Student: The target is an ABC-type transport auxiliary lipoprotein component domain-containing protein from Pseudomonadota.

Target sequence: MRLFPIAAALSLAACGTVQSTQYFVLPDSRYIRPATQGGETAVEVRLAEPLKRGGLVYQTDPYRLNTAQNHVWADTLDDMLEAALSNAFNRLDSTRIFVPASRSGSTEKWTVYIDAFQGSYTGKTLISGYAVLPDGTNRPFHIETEQQGDGYAAMTAALEQGLKQAAQQMVE

Starting nanobody: QLQLVESGGGLVQAGGSLRLSCTASGSNYPMGWFRQGPGKEREFVAYISSSGGSTYYADSVKGRFTISRDNAKNTLYLQMNSLKSEDTAVYYCAAYDSDDGIISVWGKGTRVTVSS

The two are predicted to dock like this:
Amino acid sequence: MRLFPIAAALSLAACGTVQSTQYFVLPDSRYIRPATQGGETAVEVRLAEPLKRGGLVYQTDPYRLNTAQNHVWADTLDDMLEAALSNAFNRLDSTRIFVPASRSGSTEKWTVYIDAFQGSYTGKTLISGYAVLPDGTNRPFHIETEQQGDGYAAMTAALEQGLKQAAQQMVE
Amino acid sequence: QLQLVESGGGLVQAGGSLRLSCTASGSNYPMGWFRQGPGKEREFVAYISSSGGSTYYADSVKGRFTISRDNAKNTLYLQMNSLKSEDTAVYYCAAYDSDDGIISVWGKGTRVTVSS
């Protein structure tokens, strides 16, 4: 009885290491250019380093962040946020056309620095950072949103809601 | 299939004490207490690590509430002392995923009413 090919159960059940990766989207991250006339304003998103790793980020205690290994954004987070914020800004400000920076040659640019985009052991999500406008004006945002249900899907839903509020703070 | 069941809520006079319990159907998770007052969003109250070695409290309850656990019984506790009318709420226990740390399960809640 060889050996515990049970260890092989580890190998045969190799599927014991198979957790399927779940891919998450922000529903409003597909850019839609408004039909209005106006000058383009490019939206560029800059992420803090933990947010660049692909996994959903959450705070596990006052001092620690974790990046999920099997729950990841379906696209780079900065690209999704550029599209989602451009869409949100266009709904909030009809005097101009906001366009993700990757699709605009405009020198008129809002740079949005995202310092936190994460869940927390406190049951809230946090979206924080600031926008820098072309005239040098800084518009900070700090949005906490309660996670209403369980798990990463509920965390992502709370982040989506908080992003709408952050966009409103940046345009006001 | 982790399930959480709170108990111990009730009516208590201001300045009084009450102890809440939360029985888990499984084991070895970090856990927390949350509360939702009338017309308010649910807010964090207290956190305890899976071993019980680390605890954290919301500022509004520090010094009055104590979170603890008995891992042999899979039970989480909240001792609430010096109760105020502002502590009136439905209290929920929650479990965090032991590997990922997200809130993975909420209990159904137990009501606490503090009367003057």

Where do they meet?

Tutor: All structures and binding outcomes here are computed predictions, not measurements. Numbering runs sequentially along each chain, without an antibody scheme.

The target site combines strand residues such as Tyr58 and Asn66, loops around Tyr121 and Gly151, and helical Tyr152. Binder Phe34, Phe44, Tyr47 and Tyr96 gather around target residues 121 to 123. Binder Glu41 and Arg42 form salt bridges with target Lys124 and Glu146, respectively. Each design is compared with its parent, the best so far.

Student: Binder Tyr56 rests against target Asp61 and Pro62. Does the Tyr56Phe design still hold on as well?

Tutor: Yes, about as well in the prediction, so the parent stays. Phenylalanine keeps both contacts, suggesting that the hydroxyl adds little.

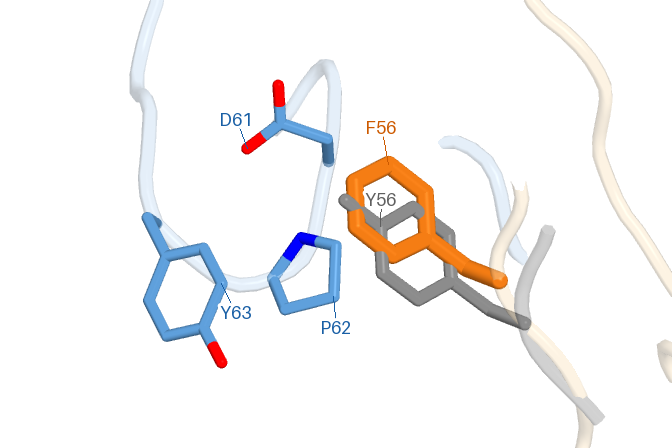
Tyr56Phe beside target Asp61, Pro62 and Tyr63, with the old side chain gray, the new one orange and target residues blue. Dashes in these pictures mark polar contacts in a single prediction; the discussion ignores those that don't recur across predictions.

Student: Binder Ile102 lies against target Tyr58, Gly151 and Tyr152. Would Ile102Pro be a step backward?

Tutor: No, a predicted step forward, and it is carried on. Proline keeps those partners and adds target Met155. The backbones of binder Asp99 and Asp100 gain hydrogen bonds to target Asn66, although some contacts go, including binder Glu41's salt bridge. Proline's ring restricts the backbone, which may hold this loop in a shape that fits.

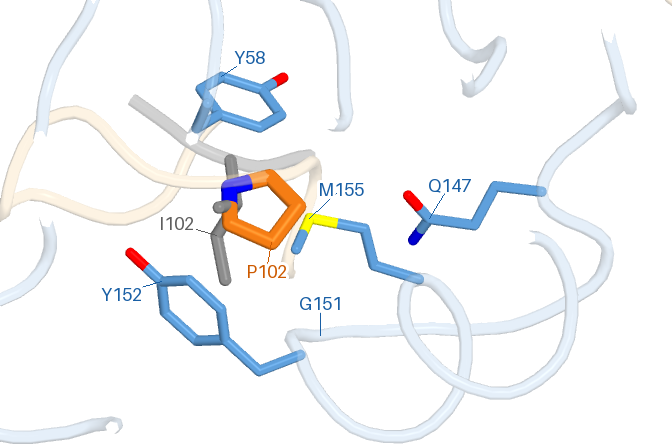
Ile102Pro with target Tyr58, Gly151, Tyr152 and Met155.

Student: Binder Asp100 touches target Thr60 and Asn66, while the backbones of binder Gly101 and Ile103 hydrogen-bond to target Tyr58 and Gly151, respectively. How does a design with Asp100Gly, Gly101Pro and Ile103Pro compare?

Tutor: Its predicted affinity falls short of the parent's. Pro101 settles against target Tyr58, Gly151, Tyr152 and Met155, but Gly100 and Pro103 only graze the surface, and both of those hydrogen bonds disappear. Proline has no backbone NH to donate, which may matter, though no single substitution can be blamed.

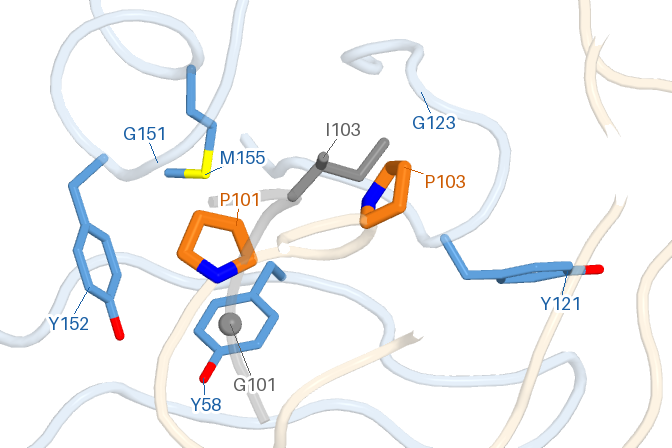
Gly101Pro and Ile103Pro with target Tyr58, Tyr121, Gly151 and Tyr152.

Student: What's the binding verdict on Asp100Gly alone, removing the side chain beside target Thr60 and Asn66?

Tutor: Favorable: stronger predicted binding, and a new parent. Glycine only brushes target Tyr58 and Thr60, so added contact is not the explanation. It may ease a backbone turn, or spare a charged group from shedding water. This also points to one or both prolines as the previous design's problem.

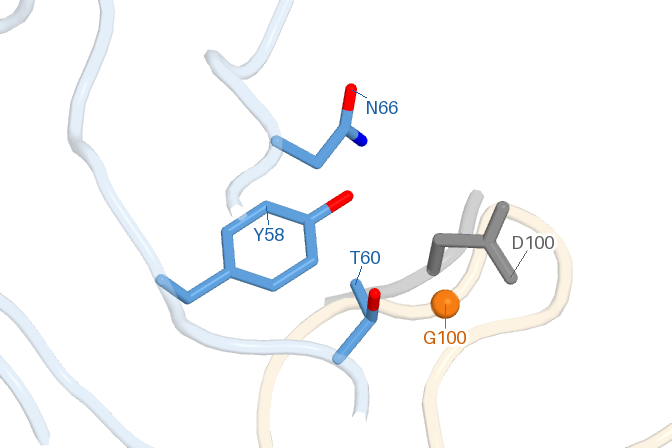
Asp100Gly with target Tyr58, Thr60 and Asn66.

Student: Binder Tyr96 leans on target Tyr121 and hydrogen-bonds to its backbone. Binder Gly101 bonds to target Tyr58, and binder Val105 skims target Asp150. Should Tyr96Val, Gly101Ile and Val105Lys go into affinity maturation together?

Tutor: No; they are predicted to undermine binding severely. The binder cannot be placed with confidence, so its new contacts are unknown. Losing an aromatic ring or crowding the glycine's position could each contribute.

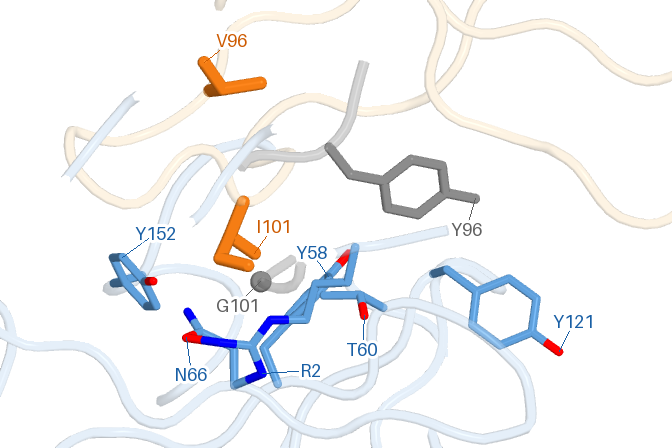
Gly101Ile and Tyr96Val with target Tyr58, Asn66, Tyr121 and Tyr152.

Student: Binder Tyr56 contacts target Asp61 and Pro62, binder Asp99 bonds through its backbone to target Asn66, and binder Ser104 grazes target Asp150 and Gly151. What do Tyr56Leu, Asp99Glu and Ser104Ala do to affinity?

Tutor: They raise it in the prediction, and all three enter the parent. Leu56 keeps the old contacts and reaches target Tyr121, which binder Tyr47 releases. Glu99 and Ala104 contact what their predecessors did. Binder Glu41 regains its salt bridge, and binder Gly100 and Trp106 hydrogen-bond to target Asn66 and Gly149, respectively. Branched leucine may fit this patch better than a flat ring, but its contribution is not isolated.

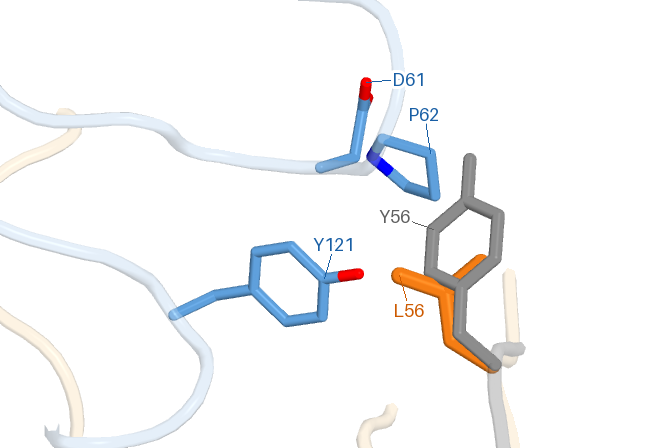
Tyr56Leu with target Asp61, Pro62 and Tyr121.

Student: Binder Gly100 now has that backbone bond to target Asn66. Does Gly100Phe hold on as well as the parent?

Tutor: No, it is predicted to hold on far less well. The bond survives and the ring lies against target Thr60 and Asn66, while binder Phe34 loses target Gly123. Aspartate and phenylalanine both touch this patch and both trail glycine, suggesting that the loop needs room or backbone freedom more than contact.

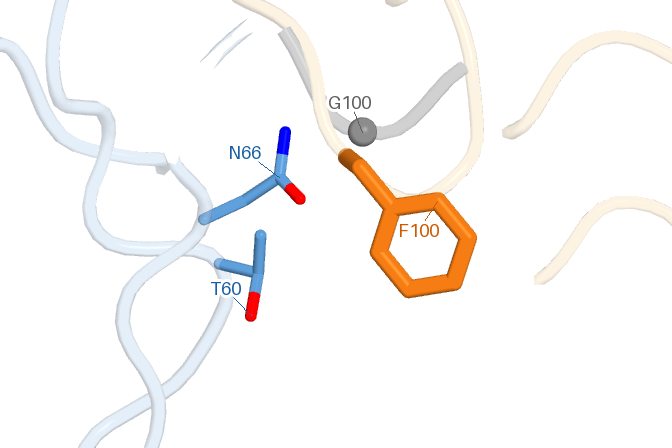
Gly100Phe with target Thr60 and Asn66.

Student: Binder Ser51 has no lasting contact with the target. Would Ser51Asp be a step backward?

Tutor: No, the predicted result is more like standing still, and the parent stays. Aspartate finds no partner either, so its charge is probably too distant to matter.

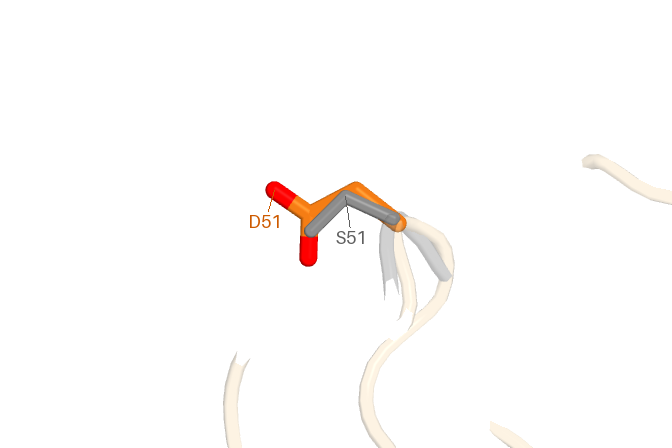
Ser51Asp, with no target residue close enough to draw.

Student: Binder Val105 only skims target Asp150. How does Val105Thr compare with the parent?

Tutor: It matches the parent's predicted affinity closely and is not kept. Threonine has a similar shape and makes the same glancing contact, with its hydroxyl apparently adding nothing.

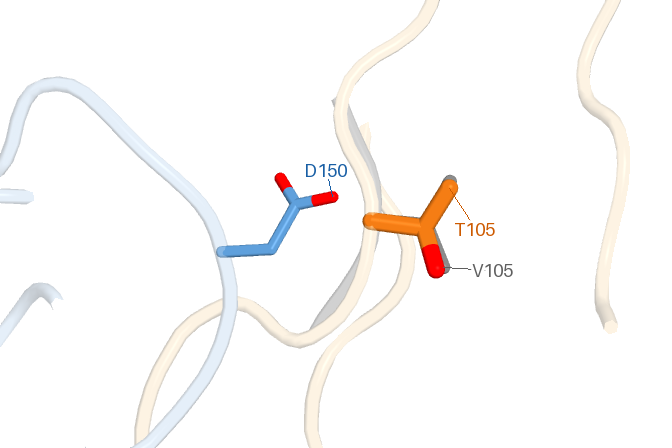
Val105Thr beside target Asp150.

Student: Through their backbones, binder Glu99 bonds to target Asn66, binder Gly101 to target Tyr58, and binder Ile103 to target Gln147 and Gly151. What's the verdict on Glu99Asp, Gly101Val and Ile103Pro?

Tutor: Unfavorable: much weaker predicted binding, with no reliable placement of the binder. Earlier parents accommodate aspartate at 99, so I suspect valine and proline disturb the loop's backbone, though their effects cannot be separated.

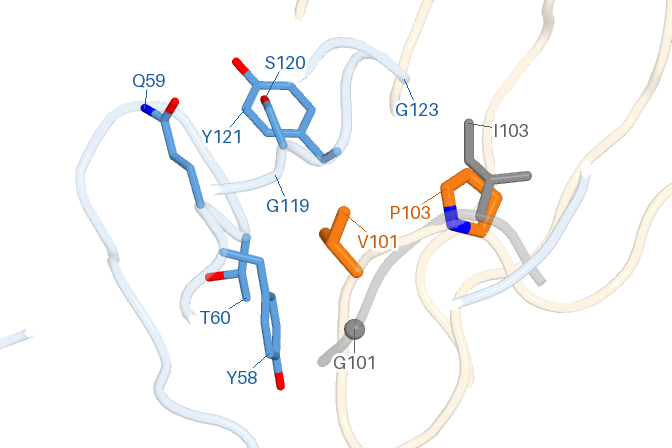
Ile103Pro and Gly101Val with target Tyr58, Thr60, Tyr121 and Gly123.

Student: Binder Tyr96 has both packing and a hydrogen bond with target Tyr121. Should Tyr96Trp go into affinity maturation?

Tutor: It is optional; predicted binding seems unaffected, and the parent keeps tyrosine. Tryptophan still touches target Tyr121, but also meets target Tyr58 and moves its hydrogen bond there. Binder Gly101 loses its own bond to that tyrosine, so gains and losses may cancel.

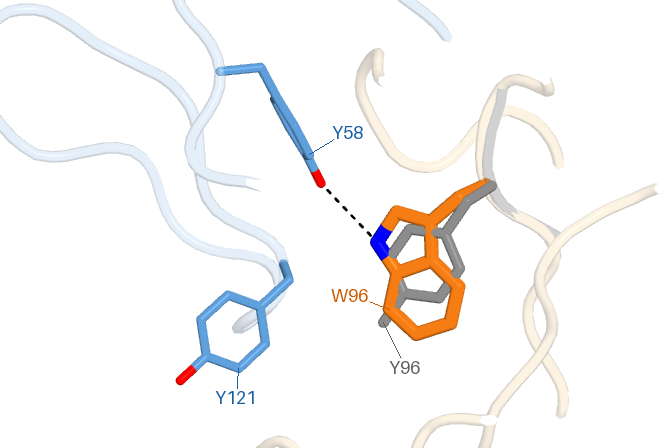
Tyr96Trp with target Tyr58 and Tyr121.

Student: Binder Asp97 just reaches target Tyr152, while binder Ser51 and Ser98 have no steady partners there. What do Ser51Asp, Asp97Tyr and Ser98Pro do to affinity?

Tutor: They raise predicted affinity, and this design becomes the parent. Tyr97 lies against target Gly151 and Tyr152, while binder Pro102 gives up its contact with that glycine. Asp51 and Pro98 remain without partners. A ring plausibly suits exposed glycine and a neighboring aromatic better than a carboxylate does. Ser51Asp alone is neutral, but Pro98 could help by shaping the loop.

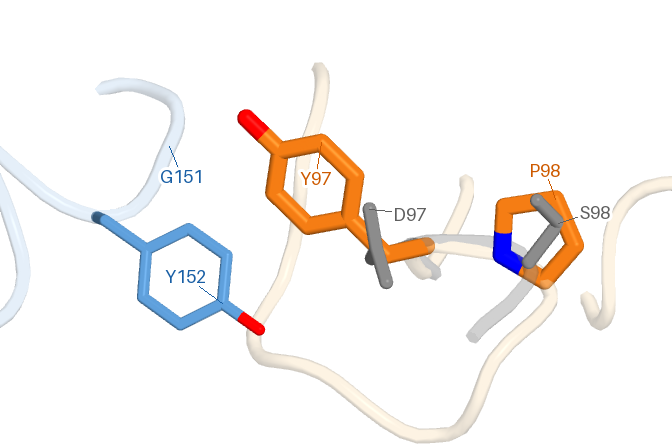
Asp97Tyr and Ser98Pro with target Gly151 and Tyr152.

Student: Binder Leu56 touches target Asp61, Pro62 and Tyr121. Binder Tyr96 also engages target Tyr121, and binder Tyr97 covers target Gly151 and Tyr152. Does a design with Leu56Phe, Tyr96Trp and Tyr97Arg hold on as well?

Tutor: No, far less well in the prediction. Phe56 keeps leucine's partners and Trp96 again reaches target Tyr58, but Arg97 contacts only target Tyr152. Binder Arg42 and Trp106 lose contacts along target residues 148 to 150. With Tyr96Trp neutral in an earlier parent, arginine is a reasonable suspect, although it is not isolated.

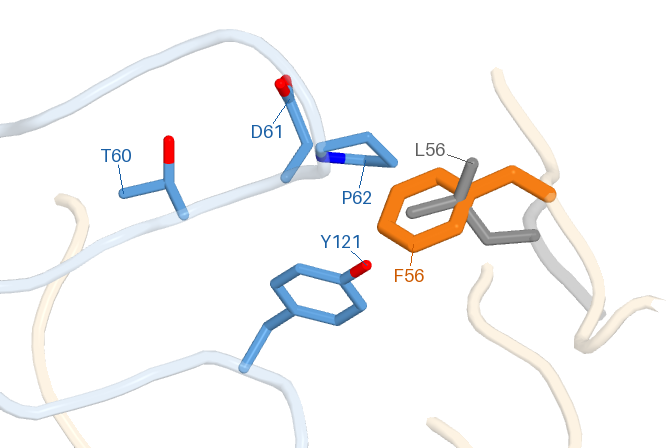
Leu56Phe with target Thr60, Asp61, Pro62 and Tyr121.

Student: Would Tyr97Leu alone, replacing the ring over target Gly151 and Tyr152, be a step backward?

Tutor: Yes, predicted binding worsens greatly. Leucine keeps target Tyr152 but leaves target Gly151 to binder Pro102, and binder Trp106 loses its backbone bond to target Asp150. Hydrophobicity alone seems insufficient; a broad, flat ring may be needed to span both residues.

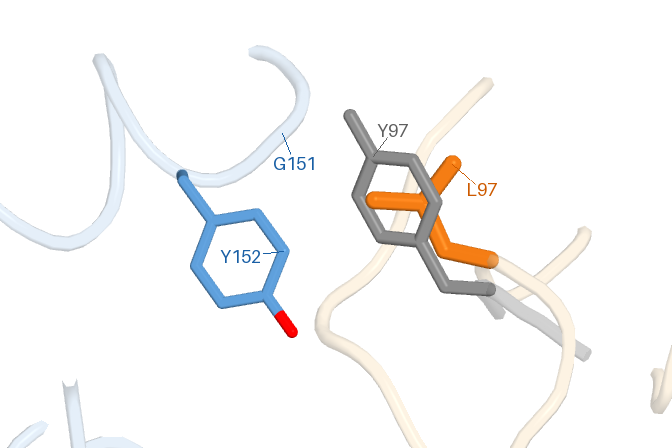
Tyr97Leu with target Gly151 and Tyr152.

Student: Alongside that ring, binder Gly101 bonds to target Tyr58, and binder Ile103 to target Gln147 and Gly151. How does combining Tyr97Asp, Gly101Val and Ile103Pro compare with the parent?

Tutor: It falls far short in predicted affinity, and the modelled complex is too uncertain to read contacts from. The earlier design with Gly101Val and Ile103Pro behaves likewise, suggesting that the pair is poorly tolerated. Losing the ring may add to the damage.

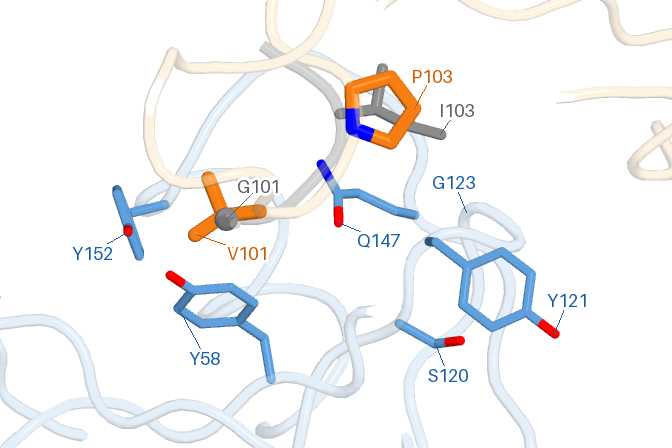
Ile103Pro and Gly101Val with target Tyr58, Tyr121, Gln147 and Tyr152.

Student: What's the verdict on Leu56Tyr, Tyr97Asp and Gly101Val? On the target, the leucine touches Asp61, Pro62 and Tyr121, the tyrosine covers Gly151 and Tyr152, and the glycine bonds to Tyr58.

Tutor: Unfavorable: far weaker predicted binding. Tyr56 cedes target Tyr121 to binder Tyr47, Asp97 makes no steady contact, and Val101 trades the hydrogen bond for contact with target Tyr152. Binder Glu41's salt bridge and binder Gly100's hydrogen bond also go. Several losses probably add up.

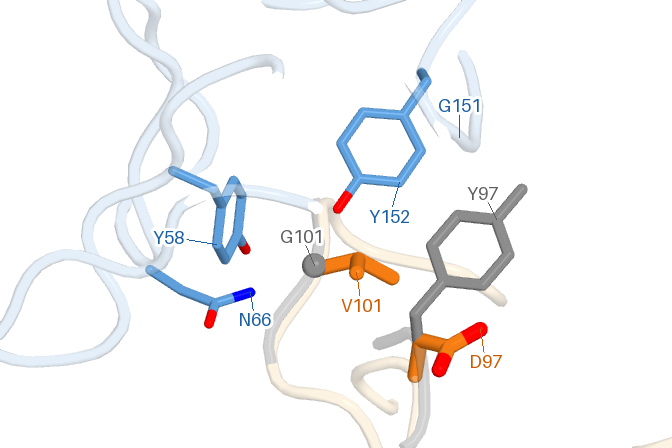
Gly101Val and Tyr97Asp with target Tyr58, Asn66, Gly151 and Tyr152.

Student: Binder Ile103 uses its backbone to bond to target Gln147 and Gly151. Should Ile103Gln go into affinity maturation?

Tutor: No; it is expected to undermine binding badly. Glutamine keeps the bond to target Gly151 and adds one to the backbone of target Tyr121, but loses the one to target Gln147. The salt bridges from binder Glu41 and Arg42 disappear too. A longer, polar side chain may shift how the binder sits, costing more than its new bond earns.

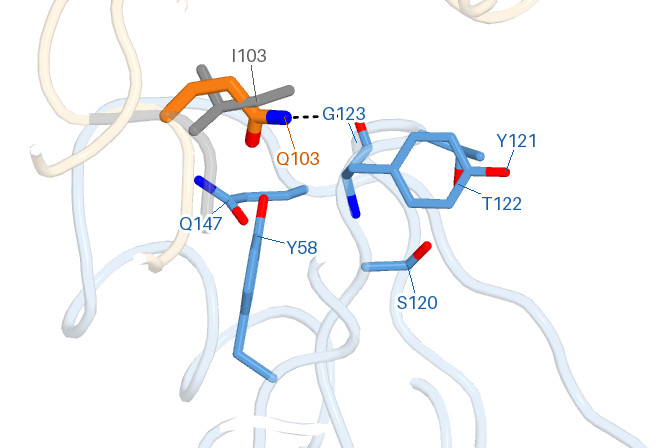
Ile103Gln with target Tyr58, Tyr121, Gly123 and Gln147.

Student: Which design is best overall?

Tutor: The one carrying Ser51Asp, Tyr56Leu, Asp97Tyr, Ser98Pro, Asp99Glu, Asp100Gly, Ile102Pro and Ser104Ala. It is predicted to bind far better than the start, with a confidently modelled interface.

Final sequence: QLQLVESGGGLVQAGGSLRLSCTASGSNYPMGWFRQGPGKEREFVAYISSDGGSTLYADSVKGRFTISRDNAKNTLYLQMNSLKSEDTAVYYCAAYYPEGGPIAVWGKGTRVTVSS

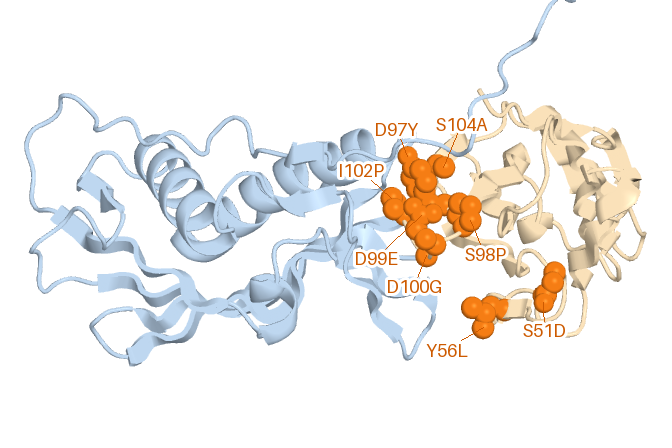
The final complex, with the target pale blue, the binder pale orange and side chains that differ from the start as orange spheres.

Student: What does this target want from a binder?

Tutor: The predictions favor a loop whose backbone, at binder positions 99 to 103, hydrogen-bonds to target Asn66, Tyr58, Gln147 and Gly151. Single substitutions support binder Gly100, Pro102 and Ile103. Binder Gly101 also looks worth keeping, although it is only ever replaced alongside other residues.

They also favor aromatic rings beside that stretch: tyrosine or tryptophan at 96 against target Tyr121, and tyrosine at 97 across target Gly151 and Tyr152. Leucine fits at 56, on less direct evidence. Binder Phe34, Phe44 and Trp106 add packing, and binder Glu41 and Arg42 add salt bridges, though none of these is varied. The mild substitutions at 51 and 105 matter little.

The predictions argue against aspartate or a bulky ring at 100, non-aromatic residues at 97, and glutamine or, less certainly, proline at 103. They favor preserving the loop's fit over gaining an extra contact that disturbs it.